# Mutating a nanobody against 8-oxo-dGTP diphosphatase

The target was an 8-oxo-dGTP diphosphatase from Actinomycetes, a type of enzyme that clears oxidized dGTP from the nucleotide pool.

Target sequence: MRTDLPRGAVAIITNSKGELLLHLRDDIPSIAWPGHWSVLGGGCDPGEHPRRAIVRELREEAGLTITRLEELCEVFDEHGSGQLITVYAANWDGDAALLPLSEGAKLSWVAPGQLDTLTIPPFIRTAIDRYLAARP

Starting nanobody: EVKLVESGGGLVQPGGSLRLSCAASGSLFSRLTVGWYRQTPGKQRDLVADIAAIGVTRYGDSVKGRFTISRDNTKNTVYLQMNSLKPEDTAVYYCYGKYGWDPPYWGQGTQVTVSS

Computed backbone of the complex, before any changes:
Amino acid sequence: MRTDLPRGAVAIITNSKGELLLHLRDDIPSIAWPGHWSVLGGGCDPGEHPRRAIVRELREEAGLTITRLEELCEVFDEHGSGQLITVYAANWDGDAALLPLSEGAKLSWVAPGQLDTLTIPPFIRTAIDRYLAARP
Amino acid sequence: EVKLVESGGGLVQPGGSLRLSCAASGSLFSRLTVGWYRQTPGKQRDLVADIAAIGVTRYGDSVKGRFTISRDNTKNTVYLQMNSLKPEDTAVYYCYGKYGWDPPYWGQGTQVTVSS
Repeated sequence: MRTDLPRGAVAIITNSKGELLLHLRDDIPSIAWPGHWSVLGGGCDPGEHPRRAIVRELREEAGLTITRLEELCEVFDEHGSGQLITVYAANWDGDAALLPLSEGAKLSWVAPGQLDTLTIPPFIRTAIDRYLAARP
Repeated sequence: EVKLVESGGGLVQPGGSLRLSCAASGSLFSRLTVGWYRQTPGKQRDLVADIAAIGVTRYGDSVKGRFTISRDNTKNTVYLQMNSLKPEDTAVYYCYGKYGWDPPYWGQGTQVTVSS
């Protein structure tokens, strides 16, 4: 039963060009998935619904206030954080280089065709692939 | 790799003030959201305040306007200034740090007691 698992939320954020907002996680051994490219997000606080968590995490990690979030699916980070992750989608057309960087070494727009050149946690890649398959 | 050590707790009269400090070991501090939760016996930990690496702050409803969180990345330390203390603020205060969706790091806790 998935309700026993710790919960988290991530957001697949795309711009009007169809690029994905990804960040490069710090390459530090003590964190999950060091040096991997991922989407923005984080764990839920105690009692916090994943939708509230993702709104909060976007503000905390990148200073983003995003009002329209679509829930897409759930994925499980079995080999990292052990969390059941709710995946959201949102649109934002800003300049990634201007965002404050609170977590990770780099925050970039990435075209879908470039994803295979990046090292991405399997559960995050699954979420991205599902998102892309649902879009024409 | 991150170790969190709280200080500054103690006994104070209602209306008084305390300043909590939490010192972190390791190089990750400047990348963390850091702050405090508090816990009374038999209850879940409640958010008191936290501050993201970029400076975004968050406060629990019962402490907003009375408590102020700040951080000093050069000292790997987060501070909680607690003013206008009430008996209801009596709890163990736990420092925490969080890197994205990783499990949070927790301190051992420091007791704050507000009693006349």

The site comprised the target's R25–A32 stretch, a glycine-rich segment leading to D45, a helix bearing E57 and E60, and the P100–A105 loop. Numbering is sequential along each chain, without an antibody scheme. All structures and binding effects here came from computation, not experiment. Each mutant was compared with the template, the best design up to that point.

## I54R/Y99H/G100N

In the binder's CDR2, I54 lay against target E60, P100 and S102. In CDR3, Y99 contacted target R25, I31 and E103 and hydrogen-bonded to D26, while the G100 backbone bonded to E103. Predicted affinity decreased with I54R/Y99H/G100N. The mutant could not be placed reliably, leaving the cause unresolved.

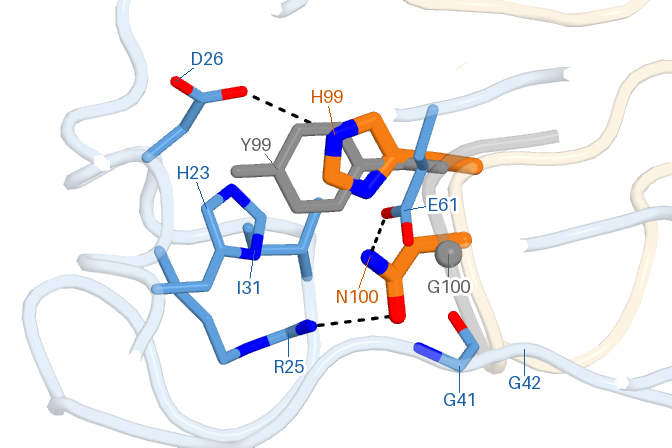
G100N and Y99H near target H23, R25, D26 and I31, with old side chains gray, new ones orange and target residues blue. These views use one predicted model apiece and draw its polar contacts as dashes; the text follows the consensus of the predictions, so the two can differ.

## R31H/A53N/P103S

R31 in CDR1 formed a salt bridge with target D26 and bonded to the G104 backbone. Binder A53 touched target S102, and binder P103 grazed S81. The triple mutant was predicted to bind more weakly. Its position was uncertain, though losing the salt bridge was one plausible cost.

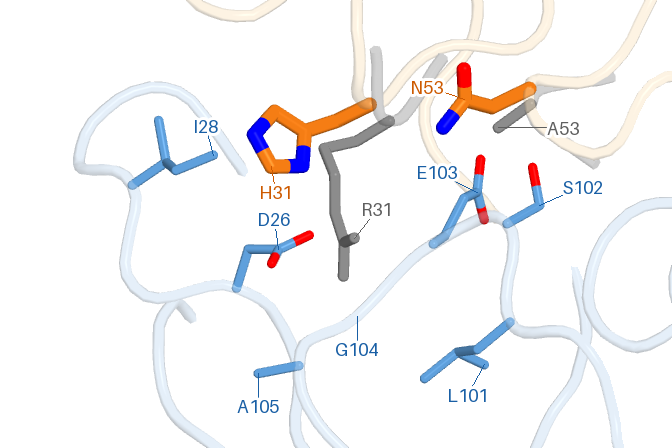
R31H and A53N near target D26 and the L101–A105 loop.

## Y105H

Binder Y105, at the end of CDR3, hydrogen-bonded to the backbone of target S30. With histidine there, predicted affinity increased, and this became the template. H105 made no persistent contact, but binder R31 gained a bond to the target E103 backbone and I54 reached A62 and L101, while other contacts with S102 and E103 lapsed. The benefit may have come from this resettling.

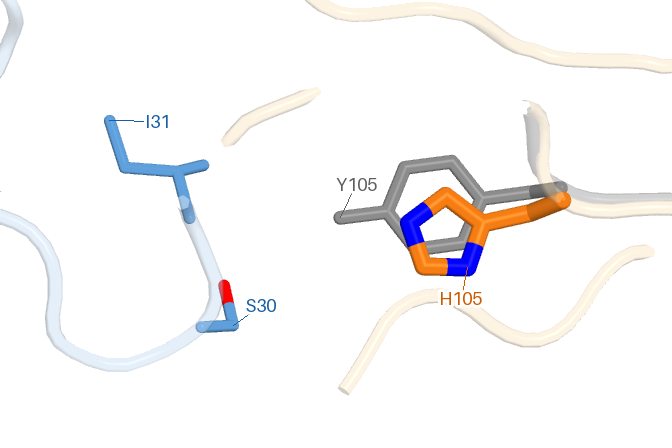
Y105H beside target S30 and I31.

## D102W

D102 in CDR3 paired with target R25, touched I31 and A32, and bonded to the A32 backbone. D102W was expected to hurt badly. No dependable model emerged, but a bulky, neutral indole could hardly replace a small carboxylate opposite an arginine.

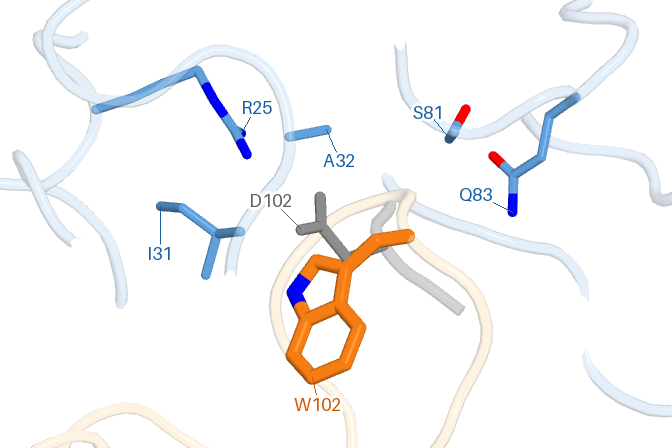
D102W near target R25, I31 and A32.

## R31H

Binder R31 now bridged to target D26 and hydrogen-bonded to S102 and the E103 backbone. On its own, R31H sharply decreased predicted affinity. The binding geometry was unresolved; histidine, shorter and mostly uncharged, probably could not span these partners.

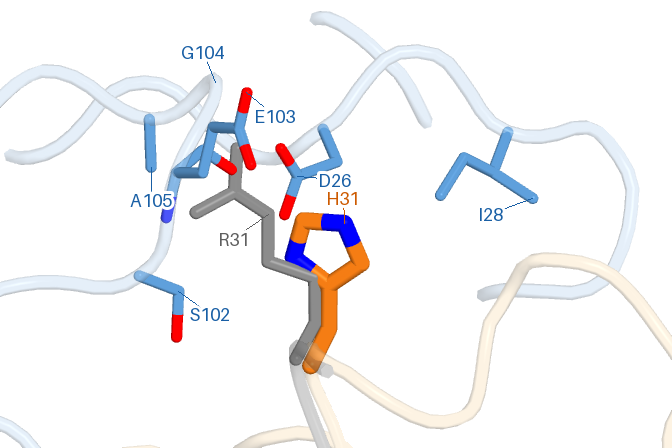
R31H near target D26, S102 and E103.

## R31K

Lysine preserved the positive charge with which binder R31 engaged target D26, beside the S102–G104 segment. This mutant was predicted to bind more weakly. K31 kept the salt bridge and bonded to the G104 backbone, but lost the bonds to S102 and E103. Charge alone apparently fell short of what arginine's branched guanidinium offered.

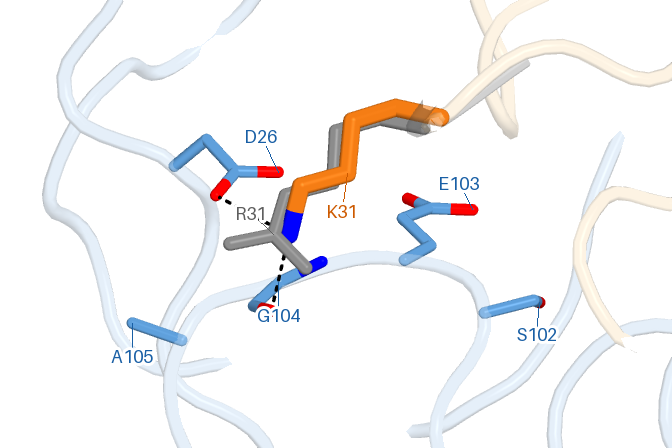
R31K near target D26 and S102–A105.

## R31Q/A52V/G100L

Besides R31, the binder's link to target D26, this mutant changed A52, which rested on target E60, and G100, which skimmed G41–G43 and E61. Predicted affinity fell steeply. With no trustworthy placement, the loss of charge could not be separated from the added bulk.

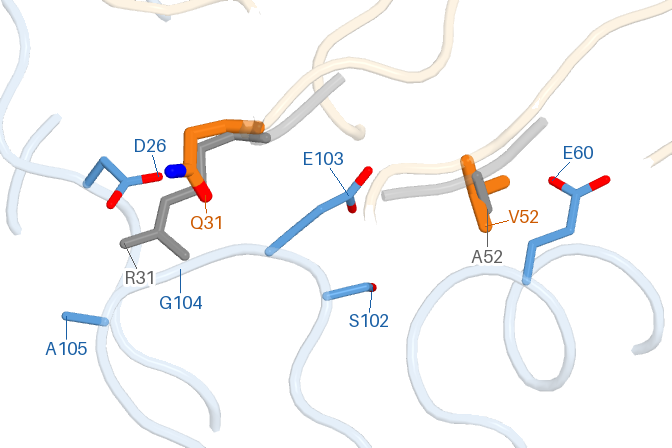
R31Q and A52V near target D26, E60 and S102–A105.

## I54Y/T57S

Binder I54 nestled among target E60, A62, P100 and L101, whereas T57, also in CDR2, had no lasting partner. The pair of mutations was expected to hurt greatly. The complex could not be modelled convincingly. Tyrosine may have been too large for that niche, although T57S was never tested separately.

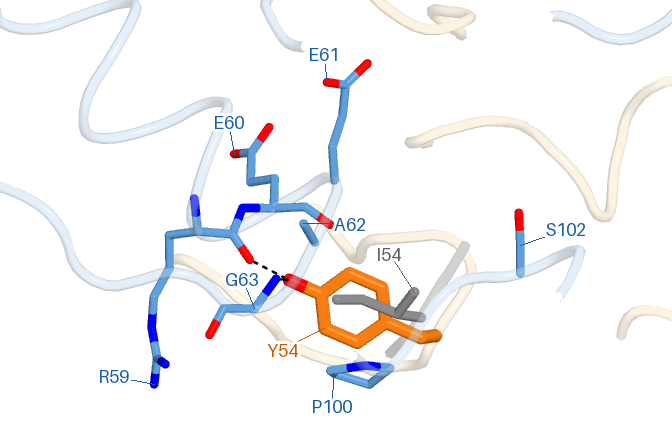
I54Y near target E60, A62 and P100.

## G100Q

Binder G100 had only glancing contact with target G41–G43 and E61. G100Q was predicted to bind more tightly and was carried forward. The glutamine lay along target R25 and hydrogen-bonded to it, apparently filling a polar space that glycine had left empty. The earlier asparagine and leucine came with other mutations, so they offered no clean comparison.

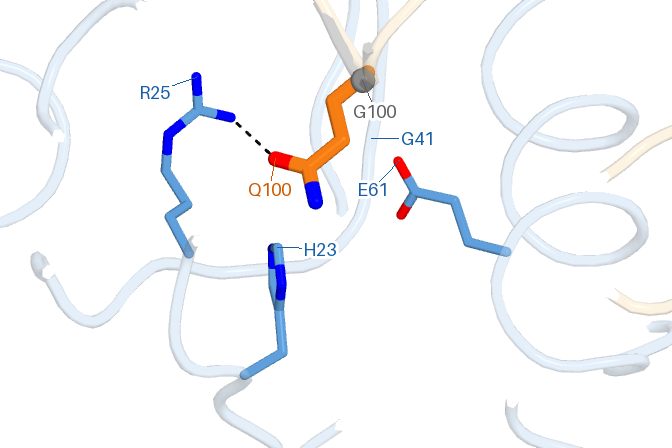
G100Q among target H23, R25, G41 and E61.

## R31K/I54L

Binder R31 tied target D26 to the S102–G104 segment, and I54 sat against E60, A62, P100 and L101. Together, these conservative mutations lowered predicted affinity. K31 retained D26 and the E103 backbone but released S102 and G104, while L54 traded E60 for E61 and S102. Since R31K had been unfavorable alone, leucine need not have contributed.

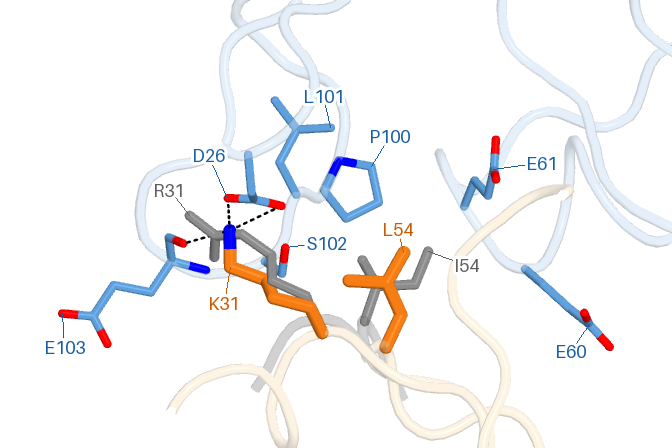
I54L and R31K near target D26, E60, E61 and P100–E103.

## L28G/T33S/Y99W

In CDR1, L28 leaned on target I28 and T33 brushed E60. Binder Y99 contacted target R25 and I31 and bonded to both the side chain and backbone of D26. The mutant was predicted to bind far more weakly. W99 touched I28 and I31 but lost R25 and D26, G28 scarcely reached I28, and S33 changed little. Losing tyrosine's hydrogen bonds and leucine's hydrophobic contact could both have mattered.

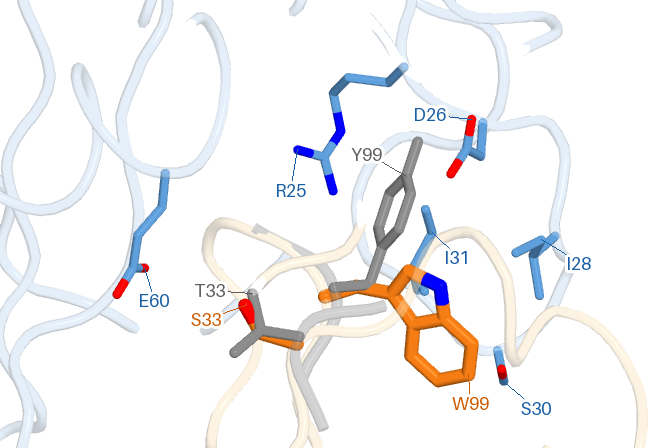
Y99W and T33S near target R25, D26, I31 and E60.

## V56I

V56 in CDR2 rested against target R59. Isoleucine left predicted affinity essentially unchanged, and the template stayed. I56 touched the same arginine, its extra carbon finding no new partner.

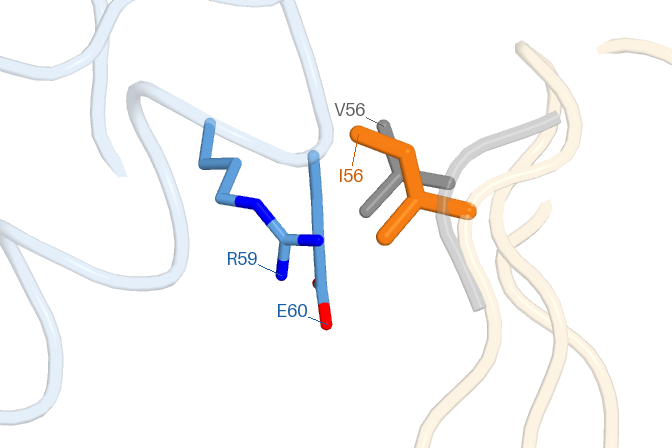
V56I beside target R59 and E60.

## R31W

Tryptophan replaced binder R31, the partner of target D26 and S102–G104. A large decrease in predicted affinity followed. No reliable arrangement was found, consistent with this polar spot needing both a positive charge and several hydrogen-bond donors.

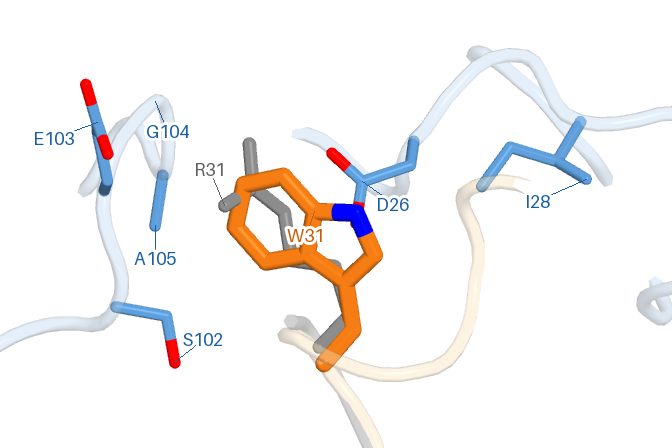
R31W near target D26, I28 and S102–A105.

## A52S/V56I

Binder A52 and V56 faced the target helix, touching E60 and R59 respectively. The combination was expected to help and became the template. S52 added a hydrogen bond to the E60 backbone, and I56 now contacted both R59 and E60. Because V56I alone had been neutral, the serine hydroxyl probably supplied the gain, perhaps in concert with the isoleucine.

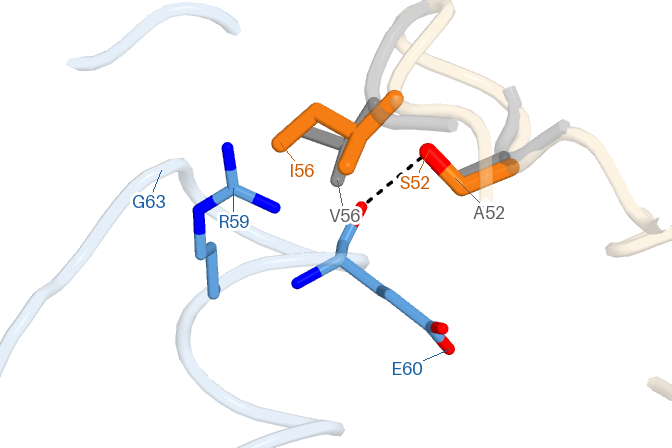
V56I and A52S near target R59, E60 and G63.

## L32M/P104R/H105I

None of binder L32 in CDR1 or P104 and H105 in CDR3 contacted the target consistently. Predicted affinity rose with all three mutated, and the mutant took over as template. R104 formed a salt bridge with target D45, despite lying near R56, while M32 and I105 found no stable partners. Binder K98 also gained a bridge to target E60, and Q100 a bond to H23. The added charge pairing was a plausible explanation, but no mutation was isolated.

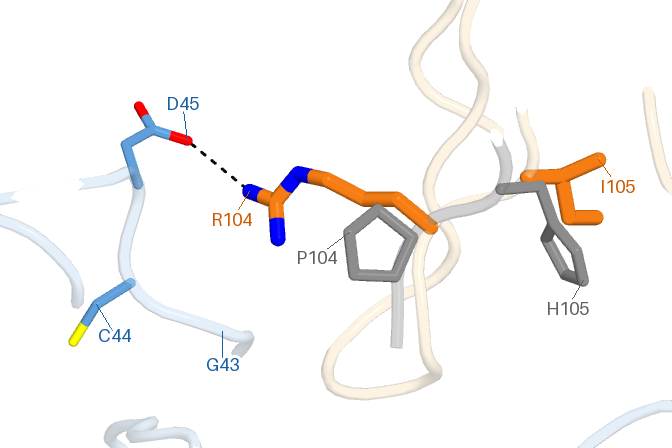
P104R and H105I near target G43, C44 and D45.

## R31N/A53K/R104H

Binder R31 and R104 formed salt bridges with target D26 and D45 respectively, and A53 lightly touched S102. This mutant was predicted to bind much more weakly. N31 contacted only target I28, H104 merely skirted G43–D45, and binder S52 lost E60. K53 settled against S102, which apparently could not offset the missing salt bridges.

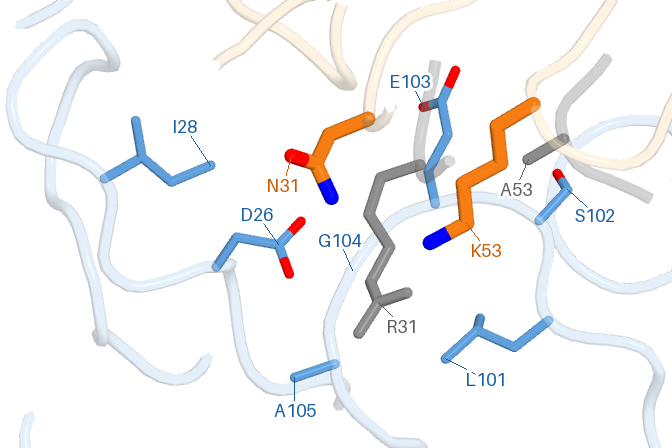
R31N and A53K near target D26, I28 and L101–A105.

## What the predictions favored

The best design was the L32M/P104R/H105I mutant, which carried L32M/A52S/V56I/G100Q/P104R/Y105I relative to the start. It was predicted to bind far more tightly than the starting nanobody, with a confidently modelled interface.

Final nanobody: EVKLVESGGGLVQPGGSLRLSCAASGSLFSRMTVGWYRQTPGKQRDLVADISAIGITRYGDSVKGRFTISRDNTKNTVYLQMNSLKPEDTAVYYCYGKYQWDPRIWGQGTQVTVSS

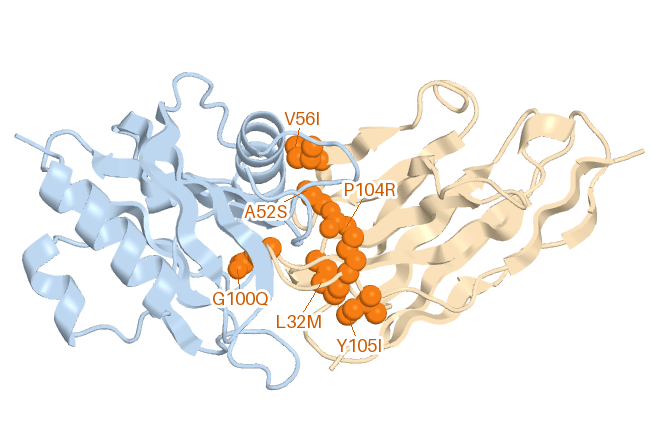
The final complex, with the target pale blue, the binder pale orange and side chains that differ from the start as orange spheres.

Around target R25 and D26, the predictions favored precise polar partners: arginine at binder position 31, glutamine at 100 and aspartate at 102. Tyrosine at 99 also bonded to D26, though it was only replaced alongside other mutations. Binder W101, never varied, contacted target R25, G42, S81 and F123.

The acidic patch of target D45, E57 and E60 was met by positive side chains at binder positions 58, 98 and 104, of which only the last was varied. Along the helix, the favored CDR2 had a small hydroxyl at 52 for the E60 backbone and aliphatic side chains at 54 and 56. Position 105 needed no direct contact.

The predictions argued against replacing binder R31, even with lysine, and against tryptophan at 102. Less certainly, they disfavored large side chains at 54 and the loss of Y99 or R104.